Student: What is the target, and where does the binder sit?

Tutor: It is a bacterial protein containing a rubrerythrin diiron-binding domain. A nanobody sits across helices and loops where small hydrophobic patches lie among charged residues. All structures and binding effects here are inferred by computation, not measured.

Student: The target sequence is: MINVAKAPIDKLLGYAMRAEMDSDRIYTEMSNRVKNPLLIQKFRILAFEEQKHKTVLEHLFQSIYPGDTPEVPEKVDPKLLPAVIIRPTSDLVDILRQAMEAEKSAQTLYSGLAKRVEQGKKKILEYLSKVERSHYLMLRSEYAMAQQFEDYGEKDIDKVVT

The starting nanobody, numbered sequentially rather than by an antibody scheme, is: QVQLVESGGGLVQAGGSLTLSCVASGRTRHVLVMGWFRQAPGKEREFVAAIRLVGGRTNYADSVKGRFTISRDDAKNTVYLQMNSLKPEETAVYYCAAGRDERAGTSPEDYDYWGQGTQVTVSS

Co-folded model of the target and the binder:
Amino acid sequence: MINVAKAPIDKLLGYAMRAEMDSDRIYTEMSNRVKNPLLIQKFRILAFEEQKHKTVLEHLFQSIYPGDTPEVPEKVDPKLLPAVIIRPTSDLVDILRQAMEAEKSAQTLYSGLAKRVEQGKKKILEYLSKVERSHYLMLRSEYAMAQQFEDYGEKDIDKVVT
Amino acid sequence: QVQLVESGGGLVQAGGSLTLSCVASGRTRHVLVMGWFRQAPGKEREFVAAIRLVGGRTNYADSVKGRFTISRDDAKNTVYLQMNSLKPEETAVYYCAAGRDERAGTSPEDYDYWGQGTQVTVSS
């Protein structure tokens, strides 16, 4: 079992970079699958933020390990971060549930890493943890709507007036 | 794994000097801090000095400040402890330690790898 308090920081950062890349891919795919304009916009914003998070992690890695290149694994370690699996038949509820689990796990990983680095880097990781928490809460709201309304991903909610 | 091998211990007269070396081998990439602890007979292992491998920031136990200097040679994965003006109460086994956290401090629990130790004996 990978222990966030004990495992090598460079290895944990590699897994974090993979998780951010996977999240970018997943939110981009979701923005292409749904028809609801509000959901499309939310997924595109999430994808863009995950791209920025990968860049932040790359800079953080360089500040801890100058001159080294991070080893980004091809897959997350499921004991540390859940893999998000999207199939052509996957529905919105299932994808949102998996995304929520991934965001919560990333929040925990960043909080754990923050305890192991010096103050400037600690503040960056605490910020990333807070952003992942906000993503989790947004996804939880969308998950509740998708559970309640079968065609939620398809509706143009902005056209509901009068 | 990381292996640490100390050398440079021995017998020295009070007021004398000694240089300890620690060579790290194995998977040293993720080692961020190296340091020295010492243990006198019947006592707990105590912090002596540490160095951050990036940036070179050092810290010392109050009892050795101004007399001991920790330094490193990246090319050889080696850390040195220069000990000057040695006192008889500094007789101990000196241990090299290495940590994977930037925040490794003065507690032995902060360090992940340990050498077997080298004896330093300071005679009157």

What does the binder substitution E102Q, in CDR3, do?

Tutor: Predicted binding is greatly reduced. Glu102 forms a salt bridge with target Lys121, hydrogen-bonds to the backbone of Arg116 and Glu118, and rests against Val117. Glutamine removes the charge, which may matter here, but the mutant cannot be placed reliably.

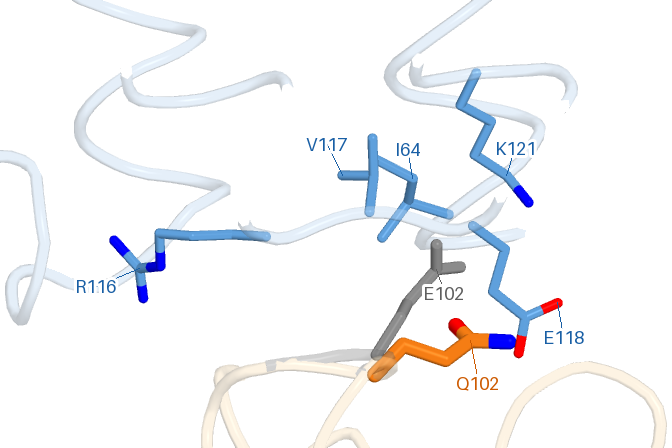
E102Q overlaid on the earlier pose near target Arg116 and Lys121, with the old side chain gray, the new one orange and target residues blue. Throughout, dashed lines are the polar contacts of just the one model drawn; a bond that most other predictions lack is treated as absent in the text.

Student: What about R29Y, in CDR1?

Tutor: This mutant is much less likely to bind, by the model. Arg29 makes salt bridges with target Asp10, Asp68 and Glu71. A neutral ring cannot supply those, and no dependable binding position emerges.

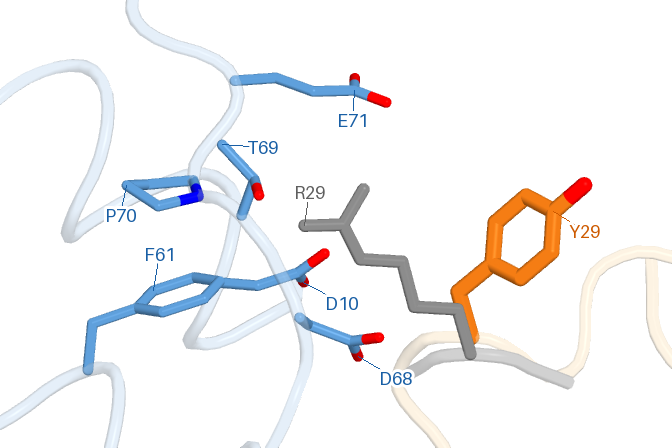
R29Y overlaid on the earlier pose near target Asp10, Asp68 and Glu71.

Student: And E102H?

Tutor: It underperforms badly in silico, and its placement is uncertain. Histidine is bulkier and mostly neutral, so it is probably a poor replacement opposite target Lys121.

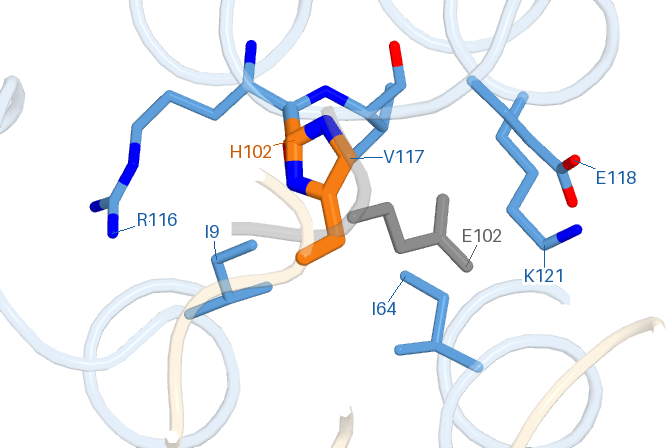
E102H with target Arg116, Glu118 and Lys121.

Student: What if L32F in CDR1 accompanies R100S in CDR3?

Tutor: Predicted binding is sharply reduced. Leu32 lies against target Ile64 and Tyr65, while Arg100 hydrogen-bonds to the backbone of target Lys6. The mutant has no trustworthy structure, and neither substitution can be blamed separately.

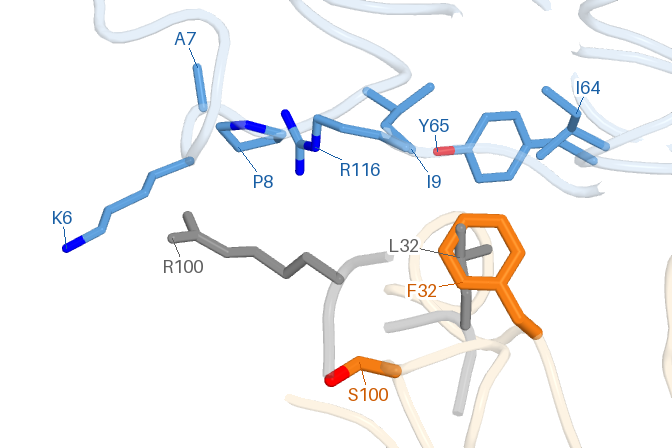
L32F and R100S with target Lys6, Pro8, Ile64 and Tyr65.

Student: How does R29Q fare?

Tutor: Predicted binding is about unchanged, but the nanobody sits differently. Gln29 leaves the acidic cluster, hydrogen-bonds to target Asp91 and Tyr143, and touches Val93 and Asp94. That does not show that glutamine suits the original site. The start remains the running best.

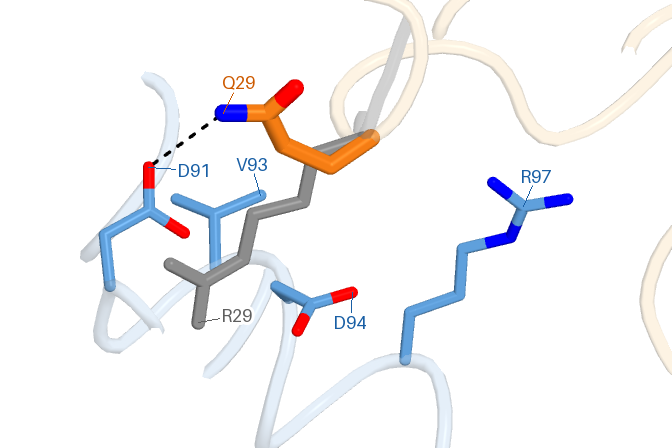
R29Q near target Asp91, Val93 and Asp94, with the old binder overlaid on the new pose.

Student: What about V54Y, in CDR2?

Tutor: Predicted binding is improved, and this becomes the running best. Val54 touches target Pro66, whereas Tyr54 reaches both Tyr65 and Pro66, plausibly because its ring covers more of that loop. Binder Arg103 also gains contact with target Glu118, although binder Glu102 now lies near that like charge.

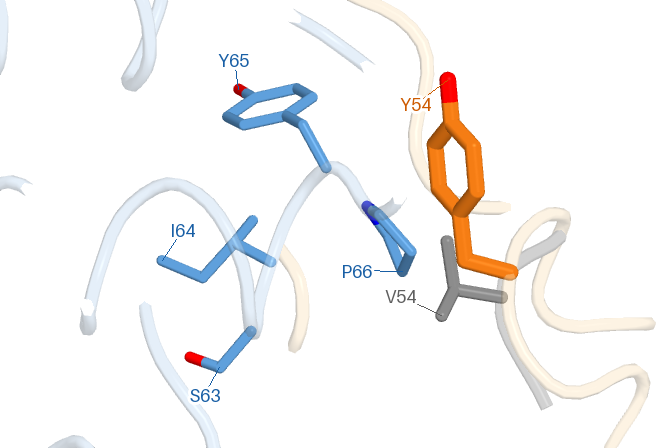
V54Y with target Tyr65 and Pro66.

Student: With Tyr54 in place, what does E102L do?

Tutor: It underperforms the running best by a wide margin in silico. Leucine cannot form glutamate's salt bridge with target Lys121 and may fit poorly in such polar surroundings. The model finds no convincing arrangement.

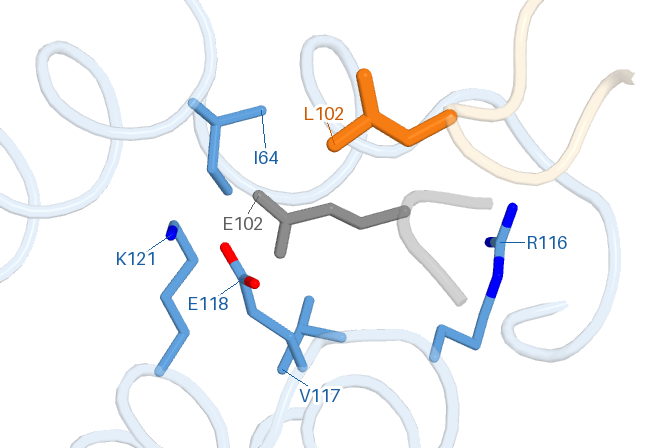
E102L with target Val117, Glu118 and Lys121.

Student: And Y54M?

Tutor: By the model, binding becomes far less likely. The ring against target Tyr65 and Pro66 gives way to a flexible chain, and the complex is unresolved. Valine supports the pose without a ring, so shape or flexibility may matter more than aromaticity alone.

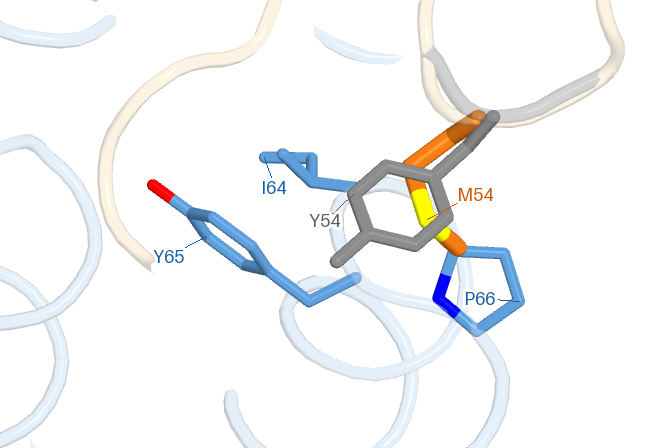
Y54M overlaid on the earlier pose near target Ile64, Tyr65 and Pro66.

Student: What happens with R100L?

Tutor: It outperforms the running best in silico and is carried forward. Arg100 touches target Pro8 and hydrogen-bonds to the Lys6 backbone; Leu100 keeps only the Pro8 contact. A nonpolar side chain probably suits the proline ring, and dropping a positive charge near target Lys6 and Arg116 may help.

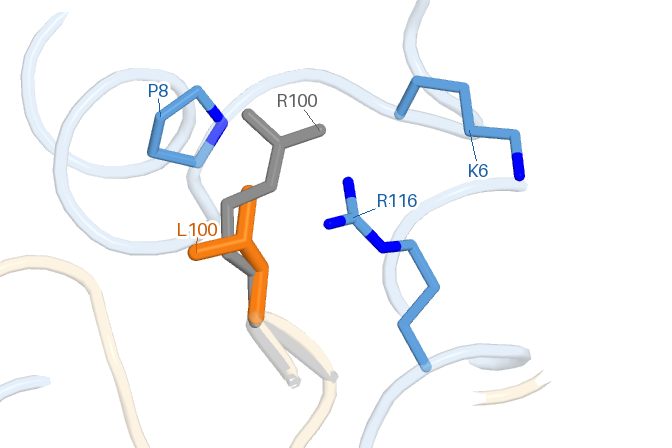
R100L with target Lys6, Pro8 and Arg116.

Student: What does E102Q do on this background?

Tutor: Predicted binding is reduced. Gln102 keeps the hydrogen bonds to the target backbone and adds contact with Ile64 and Val117, but loses the Lys121 salt bridge. Here the gains apparently fall short of the cost.

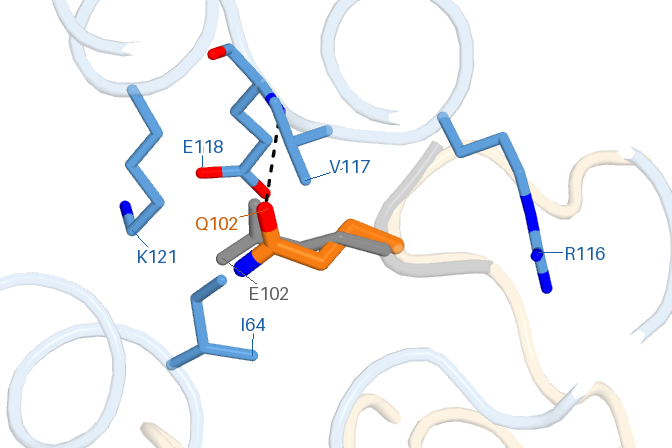
E102Q with target Ile64, Val117 and Lys121.

Student: How about Y54L together with E102Y?

Tutor: The pair is much less likely to bind, by the model, and has no reliable placement. It removes both the ring beside target Tyr65 and Pro66 and the charge facing Lys121, so either substitution could be responsible.

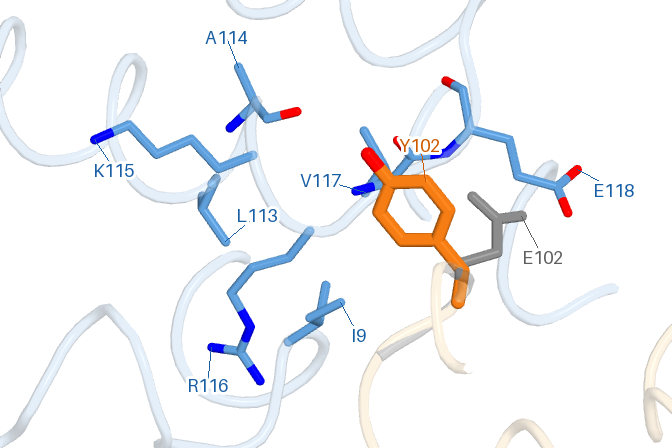
E102Y overlaid on the earlier pose near target Arg116, Val117 and Glu118.

Student: And A104L, in CDR3?

Tutor: Predicted binding is improved, so Leu104 joins Tyr54 and Leu100 in the running best. Ala104 has no consistent target contact, and leucine only grazes target Glu118. The contacts do not explain this gain.

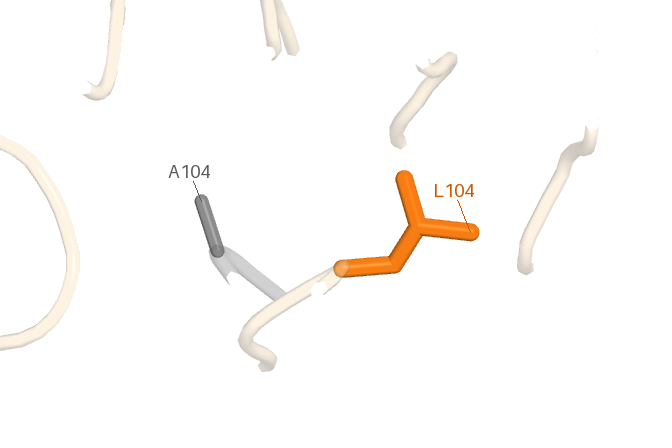
A104L, with no target residue near enough to be drawn.

Student: What does H30N, in CDR1, do?

Tutor: It underperforms in silico. His30 lies against target Pro8, Asp10 and Lys11 and hydrogen-bonds to Asp10. The smaller Asn30 retains only Pro8, and binder Tyr54 loses touch with target Tyr65. Histidine seems useful because its ring offers both surface and a hydrogen bond.

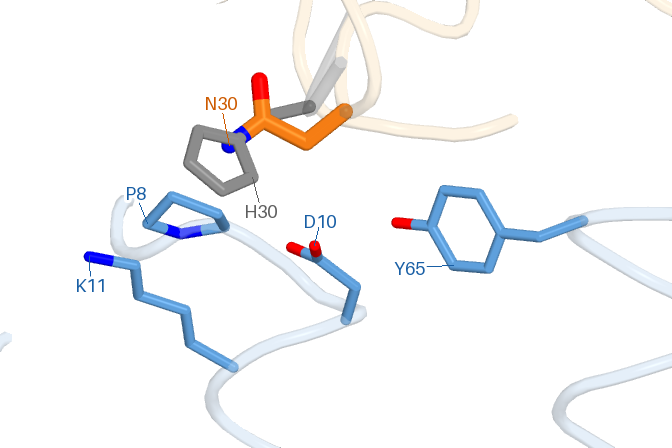
H30N with target Pro8, Asp10, Lys11 and Tyr65.

Student: What about E102Q with Leu104 present?

Tutor: Predicted binding is essentially unchanged, so the running best keeps Glu102. Glutamine again trades the salt bridge with target Lys121 for contact with Ile64, preserving the backbone hydrogen bonds. The value of the charge appears to depend on the rest of the binder.

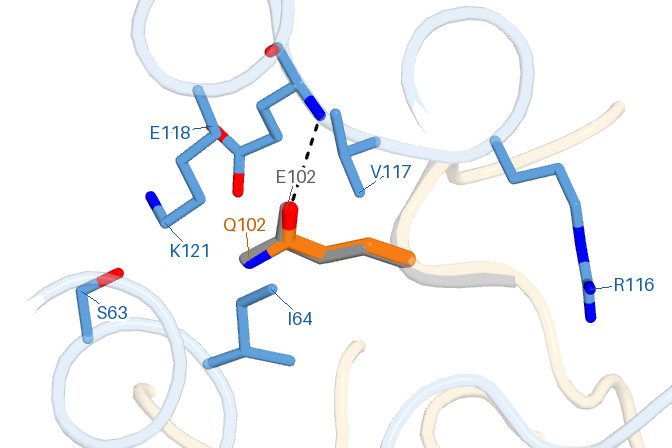
E102Q with target Ile64, Arg116, Glu118 and Lys121.

Student: And R52L, in CDR2, combined with E102Q?

Tutor: This mutant is more likely to bind, by the model, and both substitutions are kept. Arg52 forms a salt bridge with target Glu118 but sits near the positive Lys121; Leu52 makes no lasting contact. Gln102 loses its salt bridge and touches target Ile64, and both it and Leu104 gain backbone hydrogen bonds to target Glu118. Binder Arg103 also meets Glu118, while Tyr54 loses target Tyr65.

Since E102Q alone makes little difference on this background, R52L appears to help, at least alongside glutamine. Perhaps removing arginine relieves repulsion from Lys121 and lets CDR3 settle against the target loop.

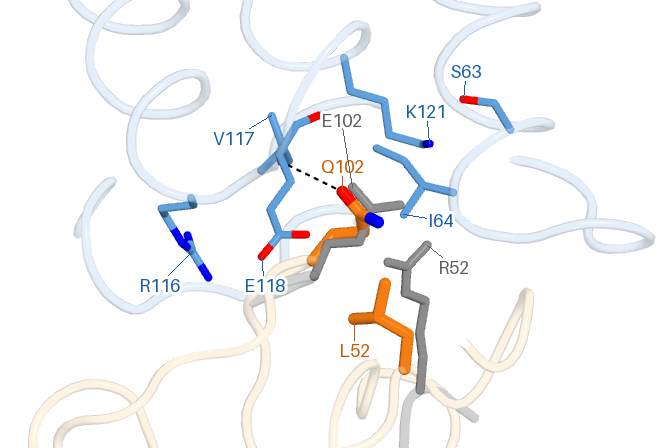
E102Q and R52L with target Ile64, Glu118 and Lys121.

Student: What do L32W and Y54W do together?

Tutor: Predicted binding is greatly reduced. Leu32 fits against target Ile64 and Tyr65, with binder Tyr54 on neighbouring Pro66. Two tryptophans may overcrowd this patch, but no credible pose emerges and their effects cannot be separated.

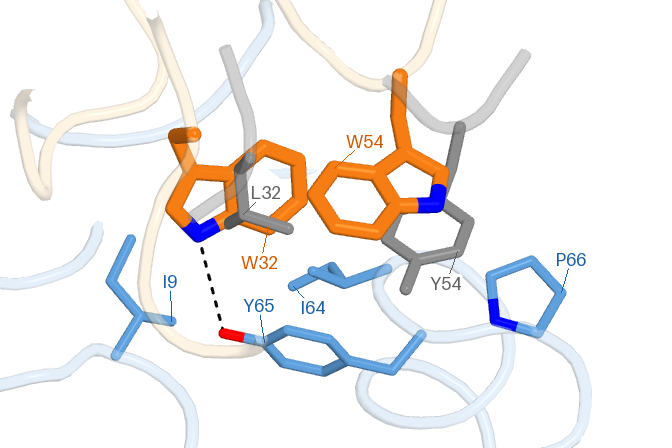
L32W and Y54W with target Ile64, Tyr65 and Pro66.

Student: Which design is best overall?

Tutor: The one carrying R52L, V54Y, R100L, E102Q and A104L. It far outperforms the start in silico, and its interface is predicted with confidence.

Its sequence is: QVQLVESGGGLVQAGGSLTLSCVASGRTRHVLVMGWFRQAPGKEREFVAAILLYGGRTNYADSVKGRFTISRDDAKNTVYLQMNSLKPEETAVYYCAAGLDQRLGTSPEDYDYWGQGTQVTVSS

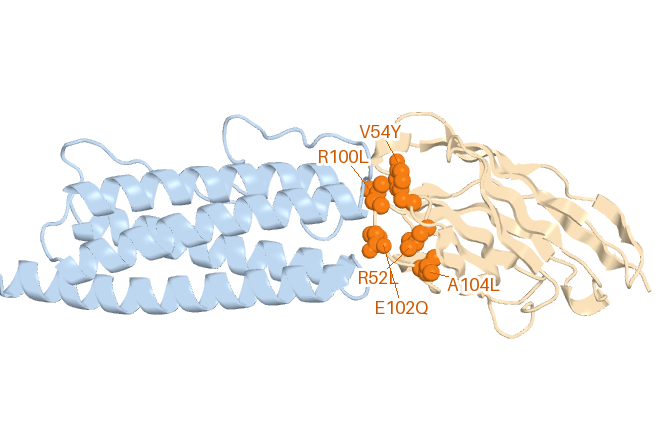
The final complex, with the target pale blue, the binder pale orange and side chains that differ from the start as orange spheres.

Student: So what does this target want from a binder?

Tutor: The predictions favor a CDR3 that hydrogen-bonds along the target backbone from Lys115 to Glu118, supported by nonpolar contacts: binder Leu100 on Pro8, Leu32 on Ile64 and Tyr65, and Tyr54 on Pro66. Around these, they retain complementary polar partners, with binder Arg29 facing Asp68 and Glu71, His30 facing Asp10, Arg57 facing Glu118, and Asp101 facing Arg116.

At binder position 102 they favor glutamate, or glutamine once Leu52 and Leu104 are present. Leucine at 104 is preferred to alanine, for unclear reasons. They argue against histidine or leucine at 102, tyrosine at 29, asparagine at 30 and methionine at 54. Large aromatics at 32 also look risky, though that evidence comes only from paired substitutions.